The target was a DUF3039 domain-containing protein from Amycolatopsis: MVVLASTYDPPEWRTADGELHLVVERQIWGDEIAVRTVEPCDRMIRVSGADMRRPDAPPCHFCARAAREHYPTVAIASSSGSDRG

The starting design was a 93-residue minibinder: SEERKREFRRLVKEQIRRLDRAIERAEDKEDVRVLRRIRANLRFVLEKEDVTEEEMKRVAKFIIALYEEAKSKSKPLRGEKRFHEKNFLKFAQ

A model of the two together, with the target as the first chain:
Amino acid sequence: MVVLASTYDPPEWRTADGELHLVVERQIWGDEIAVRTVEPCDRMIRVSGADMRRPDAPPCHFCARAAREHYPTVAIASSSGSDRG
Amino acid sequence: SEERKREFRRLVKEQIRRLDRAIERAEDKEDVRVLRRIRANLRFVLEKEDVTEEEMKRVAKFIIALYEEAKSKSKPLRGEKRFHEKNFLKFAQ
Repeated sequence: MVVLASTYDPPEWRTADGELHLVVERQIWGDEIAVRTVEPCDRMIRVSGADMRRPDAPPCHFCARAAREHYPTVAIASSSGSDRG
Repeated sequence: SEERKREFRRLVKEQIRRLDRAIERAEDKEDVRVLRRIRANLRFVLEKEDVTEEEMKRVAKFIIALYEEAKSKSKPLRGEKRFHEKNFLKFAQ
């Protein structure tokens, strides 16, 4: 059972808890996958199998705002394009 | 033991409350980033229904490593690191 942490710079869009979140970190907790989101969303969320099969989920409001305000290269690509999601 | 698990969860809740205050008071962006990362990890631990002895040990060790990676010697970071050392190192055994 290994906790592995990978970081993303710039953050990446990933589905968790039924919404697209802008993720800065991914951790493995035994057989569980969790992602840590950008501020101000600031959550650590378990990623389900359903989440992994849903790349077009609606974006989290806090993450979308954070992208526009702090990560413009990702916001421009994510908010207008669907091929990254 | 069940008593150890209950004490661990109580301390995690207390650490999160302390981190909330420390994050509000911190002025350095690096401090806020470190404290928020630690808080997010502890919140995730509370969401788990059952935390094993191995998981408690791992959390205790991982969190101290996060404090030690921080370059800042600011008062908020030092205060929270001391709280962790005082209360969580017994779980790292």

The site spanned the target's strands and adjoining loops. On binder helix 2, Phe44 lay against target Ala34, Met44 and Arg46, Asn41 hydrogen-bonded to target Gln27, and arginines paired with target Glu25, Glu39 and Asp42. Further along, binder Lys48 met target Glu32, and Val59 on helix 3 touched target Trp29.

All structures and binding outcomes here were computed, not measured. Each mutant was built on, and compared with, the best design so far, called the parent.

## Mutant 1: N41Y

With N41Y, the binder was predicted to grip the target worse. Asn41 had bonded to target Gln27 and rested against Met44, and a bulky phenol may fit poorly in place of that small amide. The mutant could not be placed reliably, so its contacts were unknown.

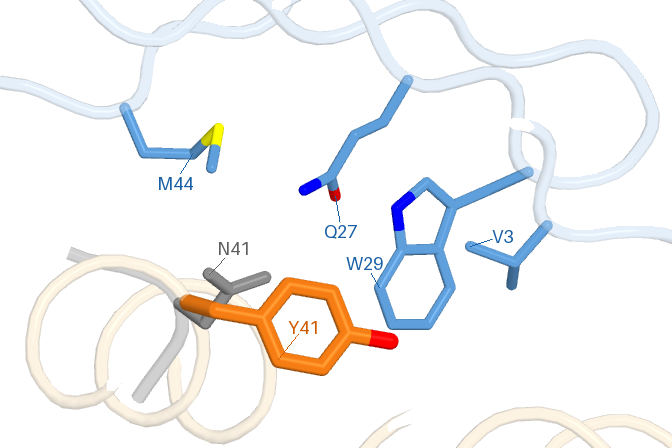
N41Y near target Gln27 and Met44, with the old side chain gray, the new one orange and target residues blue. The close-ups each come from a single predicted structure, whose polar contacts are dashed; only those that persist from model to model count as bonds in the text.

## Mutant 2: E55R and P76L

In terms of predicted binding, E55R with P76L was an improvement over the parent. On helix 3, Glu55 had made no lasting contact, whereas Arg55 formed a salt bridge with target Glu32, despite lying near the target's positive Arg46. Position 76, on helix 4, had no lasting contact before or after. The bridge was a plausible cause, but neither mutation was tested alone. This mutant became the parent.

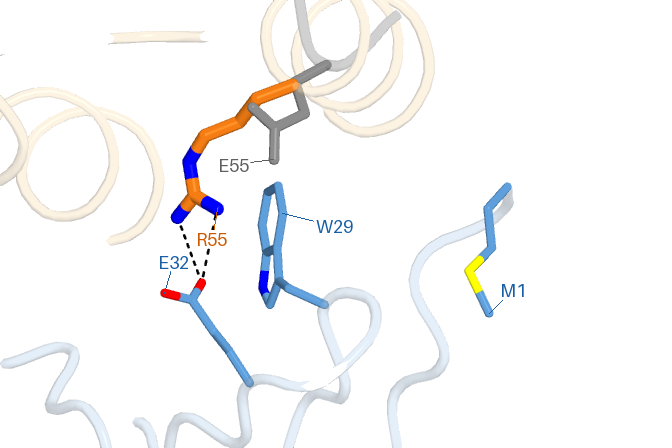
E55R with target Met1, Trp29 and Glu32.

## Mutant 3: F44L

The modelled complex bearing F44L was likely far looser than the parent's. Phe44 had covered target Ala34, Met44 and Arg46, a surface that the smaller leucine may span less well. No dependable model of the new contacts emerged.

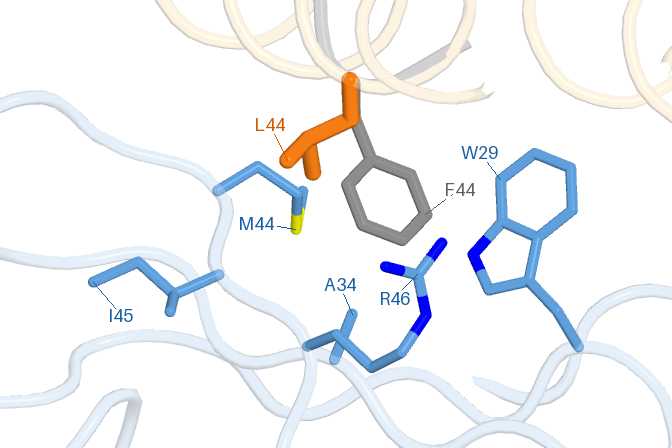
F44L, laid onto the parent's pose, with target Ala34, Met44 and Arg46.

## Mutant 4: F44L and K48Q

The variant with F44L and K48Q was predicted to bind far worse. Besides losing the ring, it lacked the charge through which binder Lys48 had paired with target Glu32, near Arg46. Its placement was uncertain, and since F44L had already fared badly alone, glutamine's share was unclear.

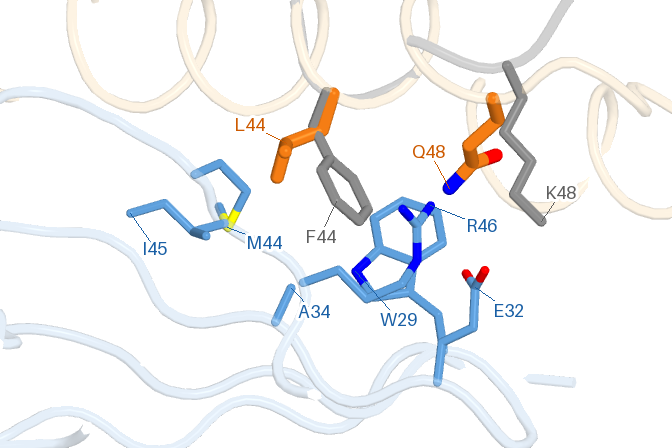
F44L and K48Q, laid onto the parent's pose, with target Glu32, Met44 and Arg46.

## Mutant 5: R58A

The predicted affinity conferred by R58A far exceeded the parent's. On helix 3, Arg58 had touched only target Met1, while Ala58 also reached Trp29. Binder Arg55 now lay against target Trp29 too, and binder Phe62 met target Ala5. Trading a long, charged side chain for a methyl group probably let the helix settle more snugly. This mutant became the parent, carrying E55R, P76L and R58A.

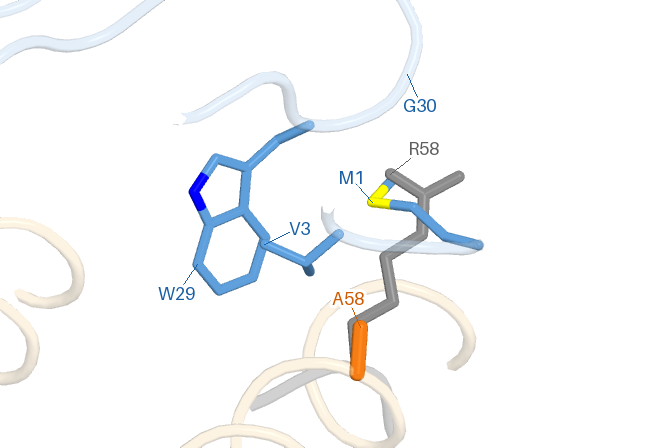
R58A with target Met1, Val3, Trp29 and Gly30.

## Mutant 6: R4E and V59A

With R4E and V59A, the binder was expected to grip worse. Position 4, on helix 1, made no persistent contact in either form. Ala59 still touched target Trp29, but that ring lost binder Ala58 and met binder Phe44 and Val45, suggesting a less favorable packing arrangement.

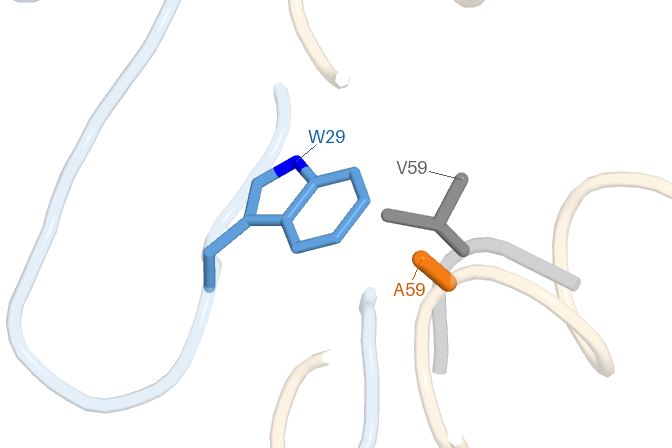
V59A with target Trp29.

## Mutant 7: F44L

In terms of computed binding, F44L was a step backward from this parent too. Leucine kept target Met44 and Arg46 but no longer reached Ala34 or Ile45, and binder Phe62 left target Ala5. The breadth of the aromatic ring seemed to matter.

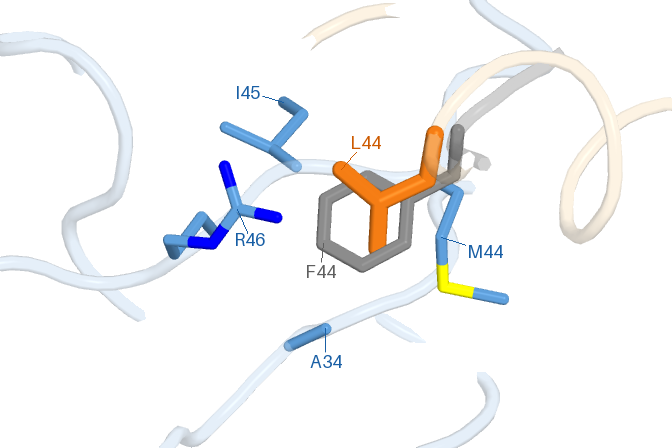
F44L with target Ala34, Met44, Ile45 and Arg46.

## Mutant 8: K48F

The complex bearing K48F was predicted to be looser than the parent's. Lys48, in a binder loop, had formed a salt bridge with target Glu32, which the uncharged phenylalanine only grazed. Binder Arg55, Ala58 and Phe62 also lost target Trp29, so the cost may have extended to helix 3.

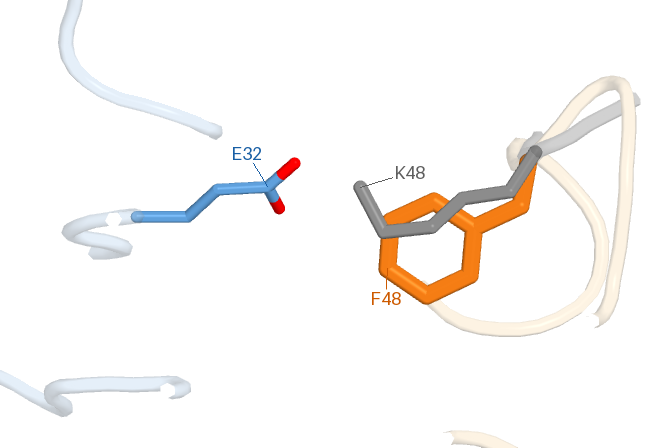
K48F with target Glu32.

## Mutant 9: V59A

The V59A variant was predicted to bind worse, showing that this mutation was costly without R4E. Ala59 stayed on target Trp29, which again gained binder Phe44 and lost Ala58, while binder Phe62 left target Ala5. Valine's branched side chain probably supported its neighbors' packing.

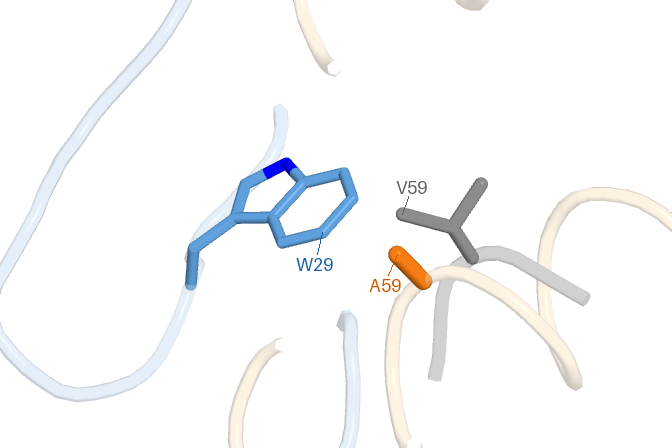
V59A beside target Trp29.

## Mutant 10: F44L and K48F

The computed affinity with F44L and K48F trailed the parent's by far. Both new side chains touched target Trp29, and binder Arg55 left that ring and gained a bridge to target Asp31. However, the bridges from binder Lys48 to target Glu32 and from binder Arg39 to target Asp42 vanished. New nonpolar contact apparently could not repay these losses.

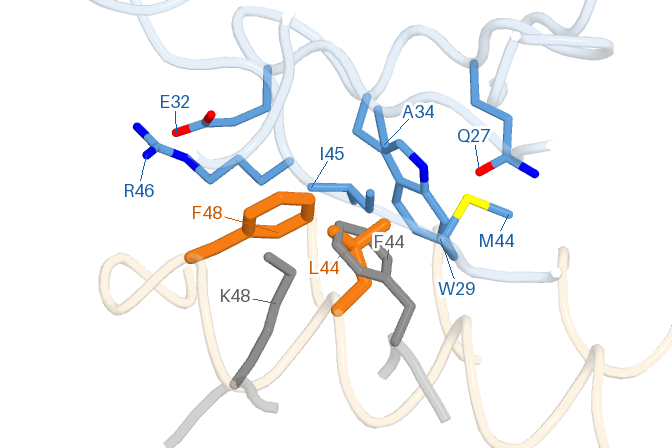
F44L and K48F with target Trp29, Glu32, Ala34 and Met44.

## Mutant 11: A40G and K48F

With A40G and K48F, the binder's predicted grip was far worse. Ala40 had rested on target Arg36, whereas glycine only brushed target Met44. Phe48 lay against target Trp29 and Glu32 without a charge pair, and binder Arg39 and Glu54 lost their bonds to target Asp42 and Met1, respectively. Flexible glycine may have unsettled helix 2, though it was not tested alone.

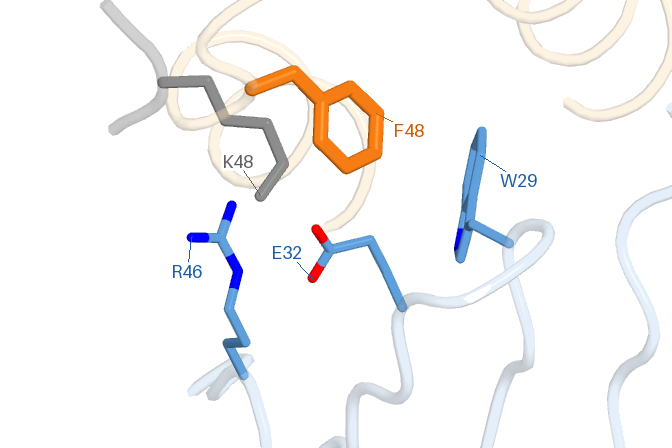
K48F with target Trp29, Glu32 and Arg46.

## Mutant 12: N41Y

For modelled binding, N41Y was a large step backward from this parent. Tyrosine reached target Trp29 and Met44 but gave up the hydrogen bond to Gln27. Binder Ala58 also left target Met1, and binder Phe62 left target Ala5, suggesting that the added bulk disturbed helix 3.

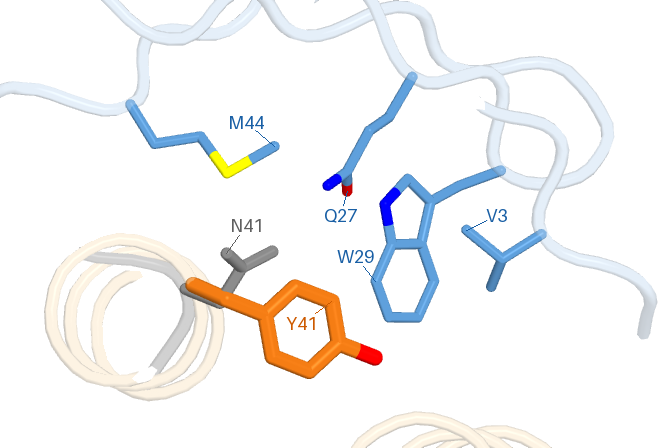
N41Y with target Gln27, Trp29 and Met44.

## Mutant 13: N41Y and F44L

The complex bearing N41Y and F44L was expected to be far looser. It lacked both the amide that had bonded to target Gln27 and the ring that had covered target Ala34 and Ile45. Neither mutation appeared to rescue the other, and no trustworthy arrangement was found.

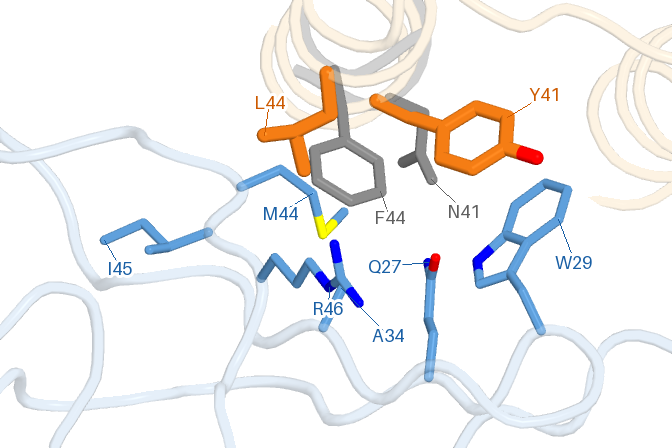
N41Y and F44L, laid onto the parent's pose, with target Gln27, Ala34 and Met44.

## Mutant 14: R36L

The R36L variant was computed to bind worse. Binder Arg36 had both lain against target Glu39 and paired with its charge. Leucine preserved only the packing, which pointed to the salt bridge as the useful part.

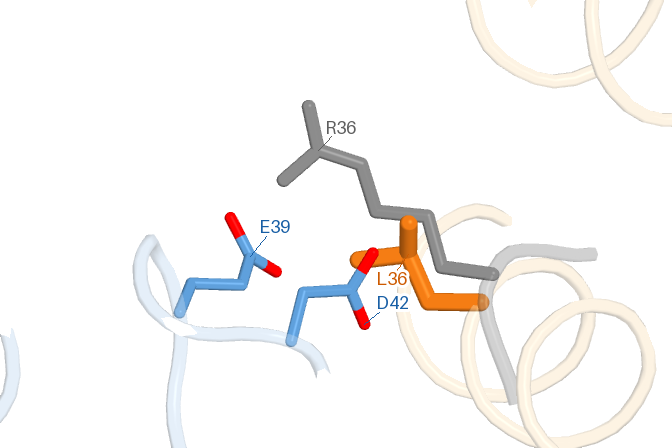
R36L with target Glu39 and Asp42.

## Mutant 15: R37E

The predicted affinity with R37E fell far below the parent's. Binder Arg37 had bridged to target Glu25 while lying against the like-charged target Arg36. Glutamate might have relieved that repulsion, but would be expected to repel Glu25 instead. The model was too uncertain to confirm this.

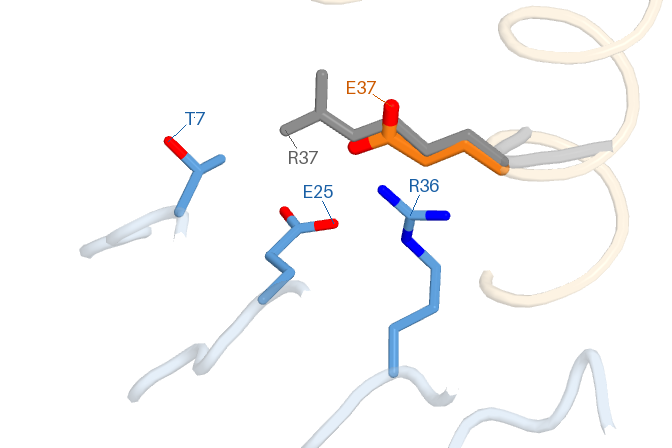
R37E, laid onto the parent's pose, with target Thr7, Glu25 and Arg36.

## Mutant 16: R37N

With R37N, the binder was predicted to grip far worse, again without a reliable placement. Neutral asparagine would repel neither target Glu25 nor Arg36, so the likelier problem in both replacements was losing arginine's positive charge and reach.

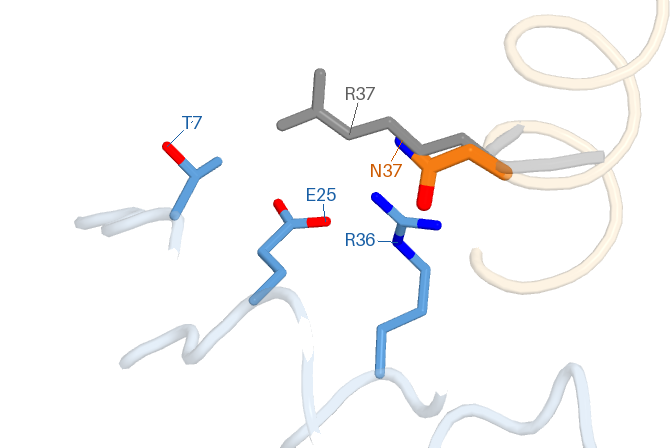
R37N, laid onto the parent's pose, with target Thr7, Glu25 and Arg36.

## Mutant 17: R36K and A40W

In predicted binding, R36K with A40W was a large step backward. Lys36 kept the bridge to target Glu39, while Trp40 spread over target Arg36, Asp42, Arg43 and Met44 and hydrogen-bonded to Asp42. Yet binder Arg39 lost its bridge to that aspartate, and binder Ala58 and Phe62 left target Trp29. The large indole may have shifted the binder, although neither mutation was isolated.

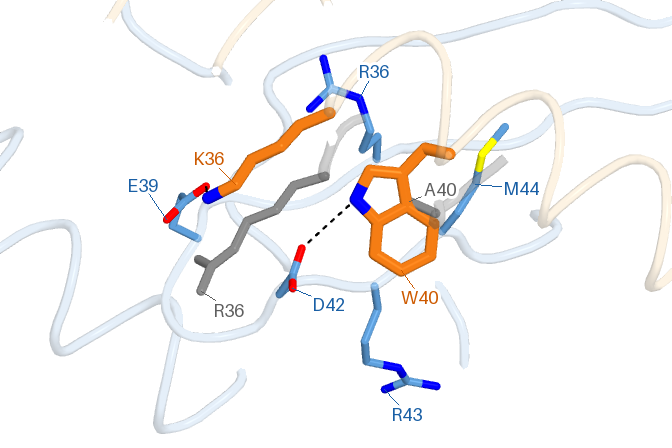
R36K and A40W with target Arg36, Glu39, Asp42 and Met44.

## What the predictions favored

The best design was mutant 5, carrying E55R, P76L and R58A and predicted to bind far better than the start: SEERKREFRRLVKEQIRRLDRAIERAEDKEDVRVLRRIRANLRFVLEKEDVTEERMKAVAKFIIALYEEAKSKSKLLRGEKRFHEKNFLKFAQ

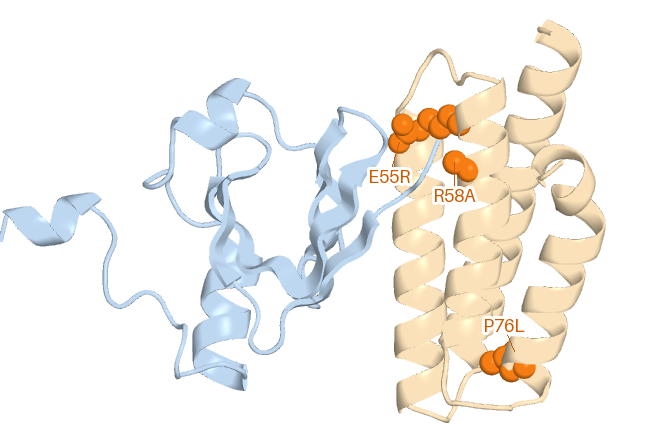
The final complex, with the target pale blue, the binder pale orange and side chains that differ from the start as orange spheres.

The predictions favored long, positive side chains facing the target's acids: binder Arg36 at Glu39, Arg37 at Glu25, Arg39 at Asp42, and Lys48 and Arg55 at Glu32. On helix 2, they also favored a small Ala40 against target Arg36, a compact polar Asn41 at target Gln27, and an aromatic Phe44 across target Ala34, Met44, Ile45 and Arg46.

On helix 3, they favored close packing around target Trp29, with a small Ala58 and a branched Val59 alongside Arg55 and Phe62, while binder Glu54 bonded to the backbone of target Met1. Binder Arg39, Glu54 and Phe62 were never mutated, so their roles rested on modelled contacts alone.

The changes to avoid were removing the paired charges, shrinking binder Phe44 or Val59, and placing bulky side chains at binder positions 41, 58 and possibly 40.